Tuning a three-helix minibinder against a UPF0302 protein

The starting design is a 65-residue minibinder that sets all three of its helices against UPF0302 protein DCC39_06020, from Bacillales.

Target sequence: MNSSISIAEKKEFLKWFLKNYRFHKRECVWLINYFISDDLVMENLHFVEKAEYCPKAIILSTVCSNEVPFRFLKENIVTSDVEKSFHDIRLNPEEQVFVQLNFQHSNKNPQYSVVMEENPFLPESLHPTKQYEIWAGLILDEAVTSYREQCLYEKINEALDNKDKETFLKLTEQLKRERSSMQ

Starting design: MSYSEKLTFIFSPLKKELRRLGFSEPEIARIIREIAREIMRRLPDDASDEEIERAIREVIAERRQ

Structure prediction before any mutation:
């Protein structure tokens, strides 16, 4: 099975999305709740920008975004009918669906960054420069180090909670050594 | 390119490399969420490439203090 963003992360995001934004069409709420309820559909659902380039796509906009409320695109068919999209997806749950969500303040939501994927159908002319890969490389070491330090703190707190003095002292000494070596 | 697209192009290669290093998907989600939060905290709503680079370098520098 190919590894990808977990359905738990996508469900968490969509539940938050429903709670925080309003929609032009009530049917969009029903559709999103359907996605949350169906693991196979969710496994094949991908959040992207510029979904109009994808072979099977949904573009869904909140009231605050001032964008088109709903579009379902499949092959050469374009429709605003949410119910048609629901039936197509329900009958073809193994097919990949690319979803573009237009909502205010998406750029300030870390969970959205977790669930967003590169659009595999993006034309070459729209691909970014290599600069972004360089930036990813710069933050990789820091991201891993920060994560390992957090895990170490959690183990230290667990040792404290369990009154495991030997483990607590060992791990706190380890933490001090790792911080000193990073100077 | 929108700011959201810029962030996706930064974090997607990071996710790929974390998978190659053997991190589980829940671990990757936690790592991405935390680093994204730190970067976004330092950025305006419509950040330029220069502002994004500065924010990344600030996060790295702050950790090494």
């Amino acid at each position: 099975m190919n590894s990808s963003i977990s359905i738990a992360e996508k469900k968490e995001f969509l539940k938050w999305f429903l709670k925080n934004y309003r929609f032009h069409k009530r049917e969009c709420v029903w559709l999103i709740n359907y996605f949350i309820s169906d693991d196979l559909v969710m496994e094949n659902l991908h959040f992207v920008e510029k979904a109009e380039y994808c072979p099977k796509a949904i573009i869904l906009s909140t009231v605050c975004s001032n964008e088109v409320p709903f579009r379902f695109l499949k092959e050469n068919i374009v429709t605003s009918d949410v119910e048609k999209s629901f039936h197509d997806i329900r009958l073809n749950p193994e097919e990949q669906v690319f979803v573009q969500l237009n909502f205010q303040h998406s750029n300030k939501n870390p969970q959205y960054s977790v669930v967003m994927e590169e659009n595999p159908f993006l034309p070459e002319s729209l691909h970014p420069t290599k600069q972004y890969e360089i930036w990813a490389g710069l933050i990789l070491d820091e991201a891993v180090t920060s994560y390992r330090e957090q895990c170490l703190y959690e183990k230290i707190n667990e040792a404290l909670d369990n009154k495991d003095k030997e483990t607590f002292l060992k791990l706190t000494e380890q933490l001090k050594r790792e911080r000193s070596s990073m100077q | 390119m929108s700011y959201s697209e810029k962030l996706t192009f930064i974090f997607s290669p990071l996710k790929k490399e974390l998978r190659r290093l053997g991190f589980s998907e829940p671990e990757i989600a936690r790592i991405i969420r935390e680093i994204a939060r730190e970067i976004m905290r330092r950025l305006p709503d419509d950040a330029s490439d220069e502002e994004i680079e500065r924010a990344i370098r600030e996060v790295i520098a702050e950790r090494r203090q």

Binder helix 1 runs between the target's 113–118 stretch and the long target helix bearing Y132, W135, I139 and L140. Helix 2 reaches from target Y147 to P110, and helix 3 follows the long helix from W135 to E142. All structures here are predictions, and every verdict on binding comes from scoring their interfaces, without any measurement.

Step 1 is F11H/I56L. Binder F11 rests on target S113 and I139, and binder I56 on target W135 and I139. The pair is expected to hurt severely. No reliable binding pose emerges, so there are no new contacts to read. A polar histidine may suit the greasy patch around target I139 poorly, though the reshaped side chain at 56 could also be responsible.

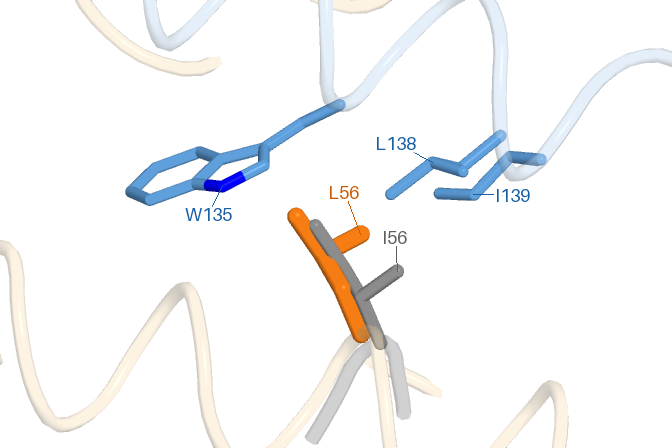
I56L beside target W135, L138 and I139, with the old side chain gray, the new one orange and target residues blue. Each close-up shows one of several predicted models, with close polar atoms joined by dashes; only those that persist from model to model count as bonds in the text.

Step 2, S12A/P13F, changes a serine lying against target E118 and a proline that grazes target A136. The result is about even by the score, and the starting design stays. Binder A12 keeps the serine's contact, and F13 reaches target E133 and A136. Small losses elsewhere, including binder I10 leaving target W135, may offset the added packing.

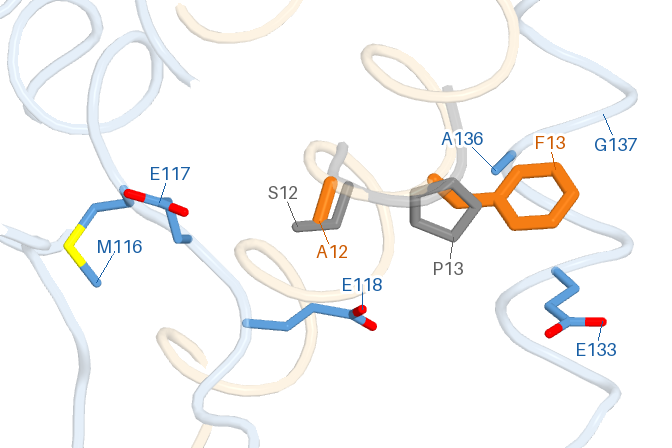
S12A/P13F with target E117, E118, E133 and A136.

In step 3, E17D/I31S, the glutamate starts against target L140 and the isoleucine against target A143 and Y147. The change is computed to be strongly unfavorable. Binder D17 still meets target L140, but S31 only brushes target A143 and S146. Losing hydrophobic bulk at 31 is the likelier cause.

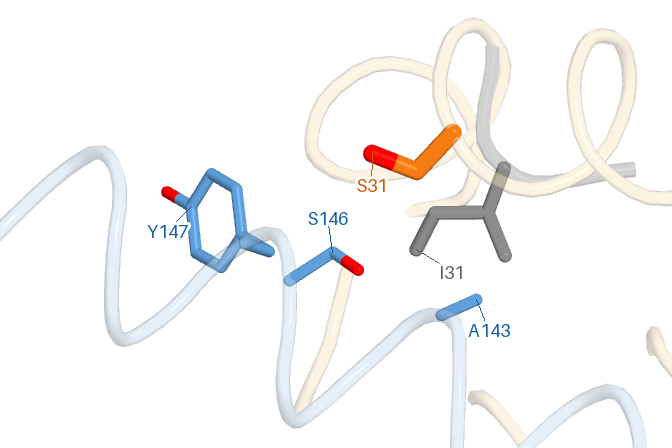
I31S near target A143, S146 and Y147, with the old binder laid onto the new pose.

Step 4 makes R30Y/A36I. Binder R30 lies on target Y147 and forms a salt bridge with E154, while binder A36 sits against target P110. These mutations are expected to reduce affinity sharply. The tyrosine keeps target Y147 and hydrogen bonds to Q150, but the salt bridge is gone, and the isoleucine meets target S113 in place of P110. Either the lost charge pair or crowding at 36 could explain the drop.

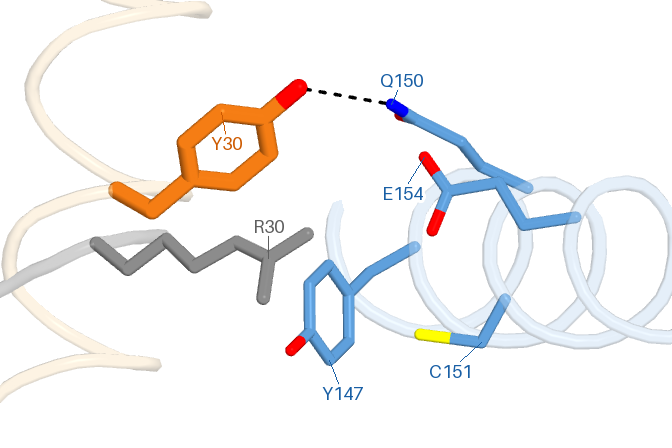
R30Y among target Y147, Q150 and E154.

Step 5 tries D49P/I60L in helix 3. Binder D49 hydrogen bonds to target Y132 and touches W135, and binder I60 contacts target L138 and E142. The variant is inferior by the score. Leucine keeps both partners, whereas proline loses the hydrogen bond and hardly reaches target W135, which suggests that the cost lies at binder position 49.

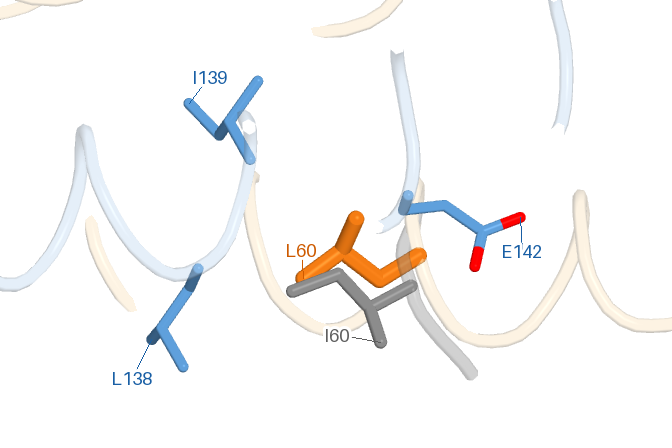
I60L beside target L138, I139 and E142.

Step 6 is F9R/E34S. Binder F9 nestles among target E118, L122, P128 and Y132, while binder E34 only skims target Q150. Together the mutations are computed to be highly unfavorable, and the binder cannot be placed with confidence. A flexible, charged arginine is probably a poor substitute for a ring in this largely nonpolar site.

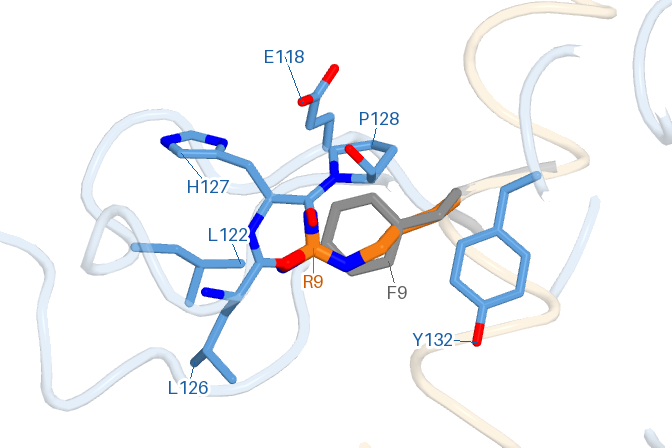
F9R with target E118, L122, P128 and Y132.

Step 7, F23L/A36N, replaces a loop phenylalanine lying on target V144 and Y147, along with the alanine facing target P110. This is expected to hurt badly. Binder L23 retains only target Y147, and binder N36 trades target P110 for a hydrogen bond to S113. Both larger residues tried at 36 lose that proline contact, hinting that space is tight, although neither is tested alone.

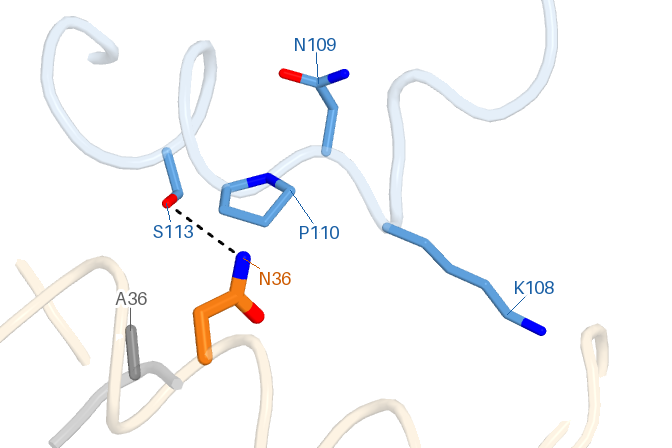
A36N near target K108, N109, P110 and S113.

Step 8 introduces I10Y/R63N. Binder I10 touches target Y132 and W135. Binder R63 forms salt bridges with target E142 and E149 and also contacts M182. The variant is far inferior by the score and has no trustworthy pose. Tyrosine may be too large for its slot, and asparagine cannot supply the arginine's charge.

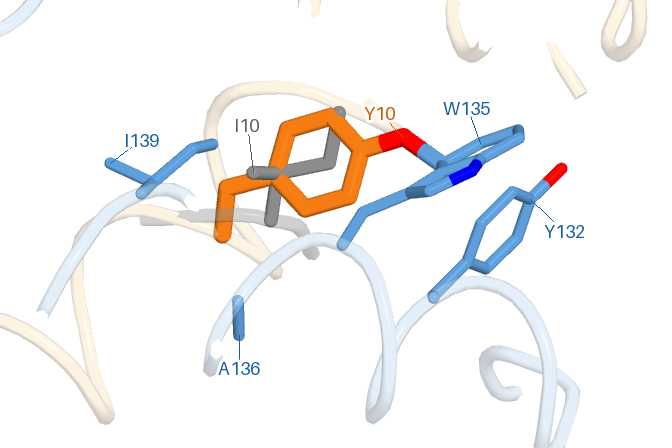
I10Y with target Y132, W135, A136 and I139.

In step 9, P13V/I60V, valines replace the proline at the edge of target A136 and the isoleucine on target L138 and E142. The pair is expected to enhance affinity and becomes the best design so far. Binder V13 now sits against target A136, while V60 draws back from its partners. Removing a proline from helix 1 while adding a compact nonpolar contact is a plausible reason. Proline removal is no guarantee, however, since step 2 also removes it, and the valine at 60 may contribute.

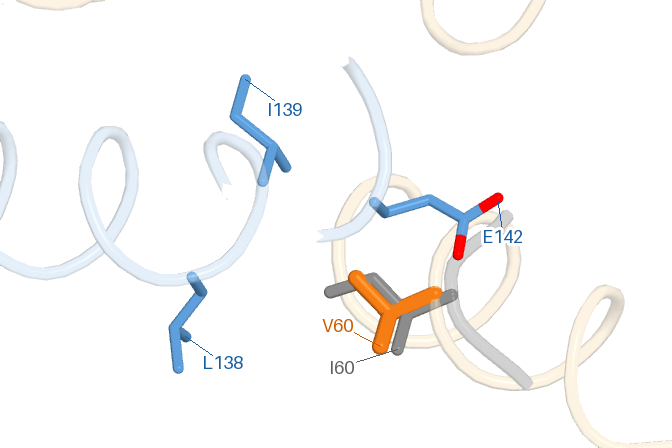
I60V beside target L138, I139 and E142.

Step 10 adds K15Y/I31W to that design. Binder K15 hydrogen bonds to the backbone of target S113, V114 and M116, and binder I31 lies on target A143 and Y147. The mutations are expected to reduce affinity greatly, and the modelled pose becomes uncertain. Tyrosine cannot engage several backbone carbonyls as a lysine's amino group can, and tryptophan may overfill the site at 31.

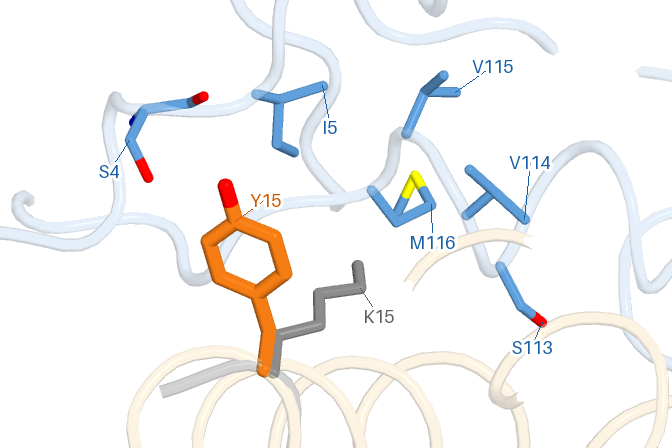
K15Y near target S113, V114 and M116, with the variant laid onto the earlier design's pose.

Step 11, I31A/E53Q, alters that same isoleucine and a glutamate resting on target W135. It is computed to be unfavorable. Binder Q53 holds on to the tryptophan, but A31 has no lasting contact with the target. As with serine, a short side chain at 31 seems to leave useful packing unmade.

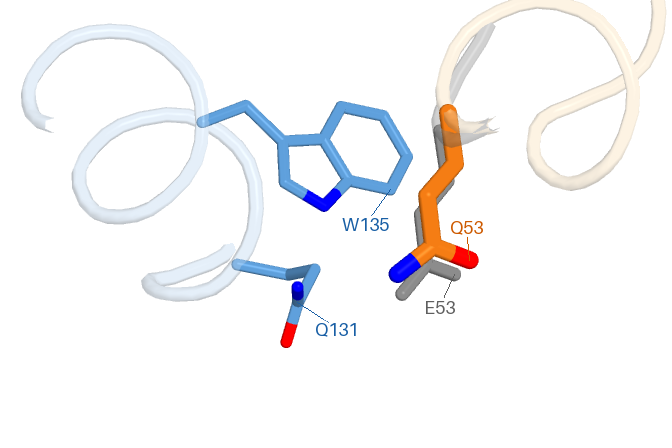
E53Q with target Q131 and W135.

Step 12 is E27D/M40Y. Binder E27 touches and hydrogen bonds to target Y147, and binder M40 lies along target K108, N109 and P110. Superior by the score, this variant is carried forward. The aspartate preserves the bond to target Y147, while the tyrosine keeps the methionine's packing and adds a hydrogen bond to target S113. A ring with a polar tip appears to suit this partly polar surface, though the two mutations are not separated.

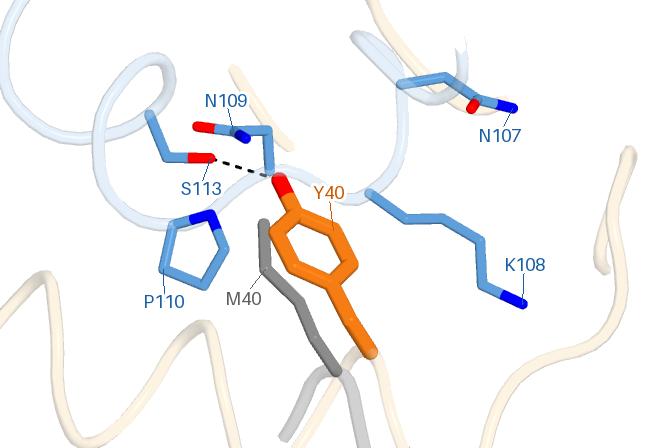
M40Y against target K108, N109, P110 and S113.

Step 13 makes E5L/R37E. Binder E5 forms a salt bridge with target K50 but also sits near the like charge of target E49. Binder R37 touches target P110. The pair is expected to help and joins the best design so far. Binder L5 lies against target E49, K50 and L122, with its backbone hydrogen bonded to that E49, and binder E37 stays on target P110. Relief of repulsion and extra nonpolar contact may outweigh the lost salt bridge, even as binder D27 slips off target Y147.

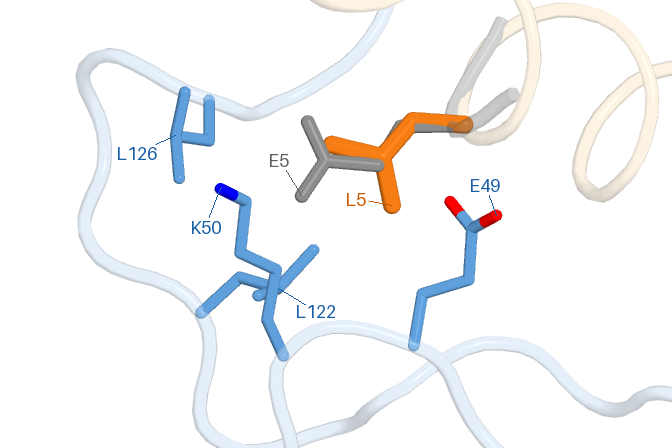
E5L among target E49, K50, L122 and L126.

Step 14 tries D49E/V60I. By now binder D49 hydrogen bonds to target Q131 and Y132, and binder V60 contacts target L138, I139 and E142. The change is expected to reduce affinity. The longer glutamate finds no stable partner, while the isoleucine meets target W135, L138 and I139. As in step 5, losing the aspartate's hydrogen bonding is a likely cost, but position 60 changes both times.

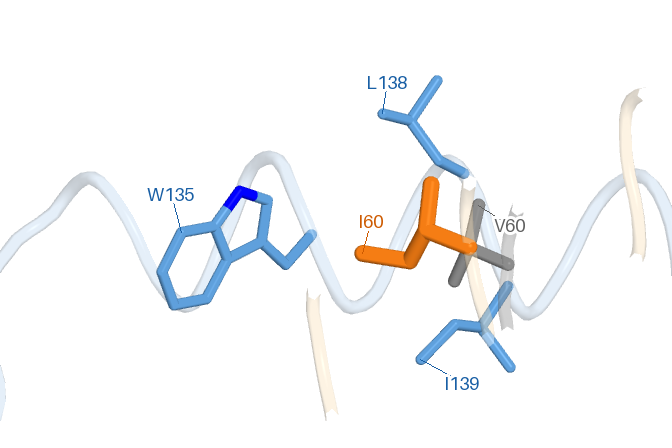
V60I near target W135, L138 and I139, with the old binder laid onto the new pose.

In step 15, E17G/D27E, the glutamate at 17 starts on target L140 and the aspartate at 27 has no persistent contact. The pair is computed to be about neutral and is not kept. Glycine nearly loses target L140, while binder E27 regains the packing and hydrogen bond with target Y147. The effects may cancel, or both may be small.

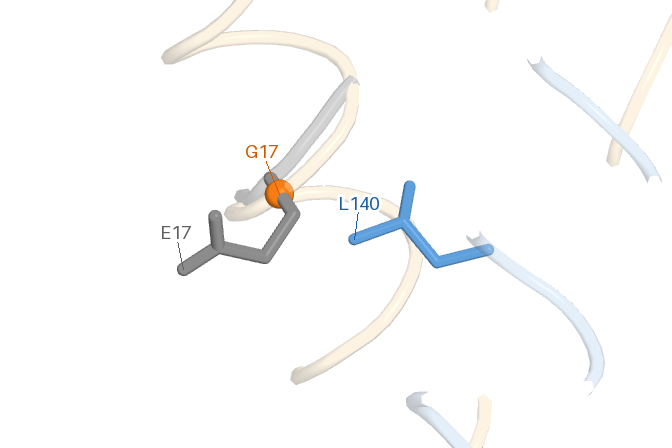
E17G beside target L140.

Step 16 is I10Y/R63Y. Here binder I10 contacts target Y132 and A136, and binder R63 pairs with target E142. The variant is far inferior by the score. Binder Y10 adds target W135, and binder Y63 spreads over target I139, E142 and A143. However, the salt bridge disappears, as do hydrogen bonds from binder Y3 and S4. The extra bulk may displace helix 1, which would also fit step 8.

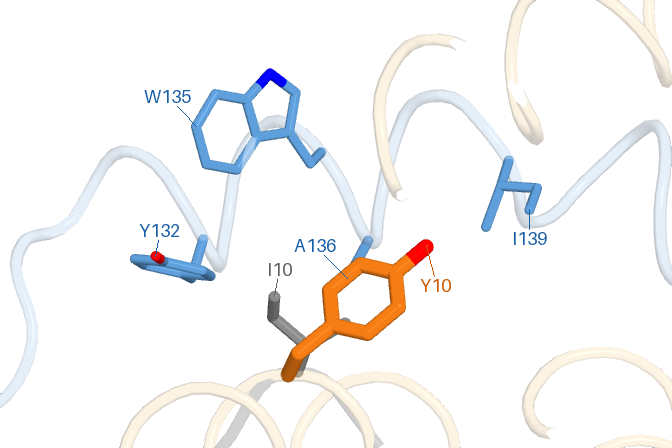
I10Y among target Y132, W135, A136 and I139.

The best design overall comes from step 13 and carries E5L/P13V/E27D/R37E/M40Y/I60V. It is far superior to the start by the score, and its interface is predicted with confidence.

Final design: MSYSLKLTFIFSVLKKELRRLGFSEPDIARIIREIAEEIYRRLPDDASDEEIERAIREVVAERRQ

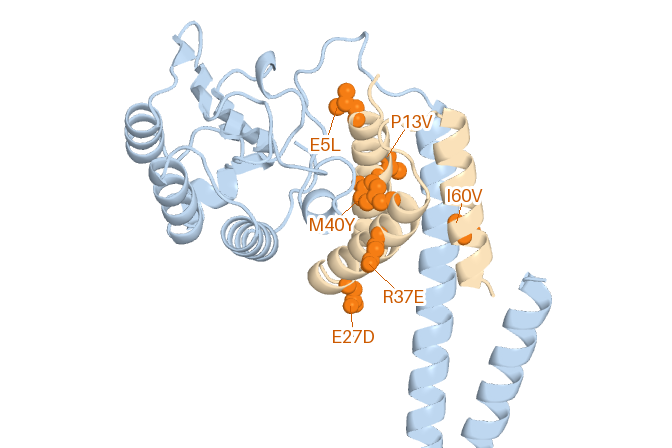
The final complex, with the target pale blue, the binder pale orange and side chains that differ from the start as orange spheres.

Against this target, the predictions favor a hydrophobic binder face along the long helix, built from F9, I10, V13, L14, L18, I56 and V60, with the rings of F11 and F23 retained. Around it they favor well-placed polar groups: binder K15 on the target backbone at 113, 114 and 116, a short aspartate at 49 for target Q131 and Y132, and arginine at 63 for target E142. Leucine at binder position 5, near target E49 and L122, and tyrosine at 40, near target P110 and S113, accompany predicted gains.

The predictions disfavor variants with polar or charged replacements at binder positions 9 and 11, tyrosine at 10 or 15, larger residues at 36, or loss of arginine at 30 or 63. At 31, isoleucine fares better than the smaller and larger residues tried, although it makes no steady target contact in the final model. Because every step changes two residues, each of these single-position preferences remains an inference.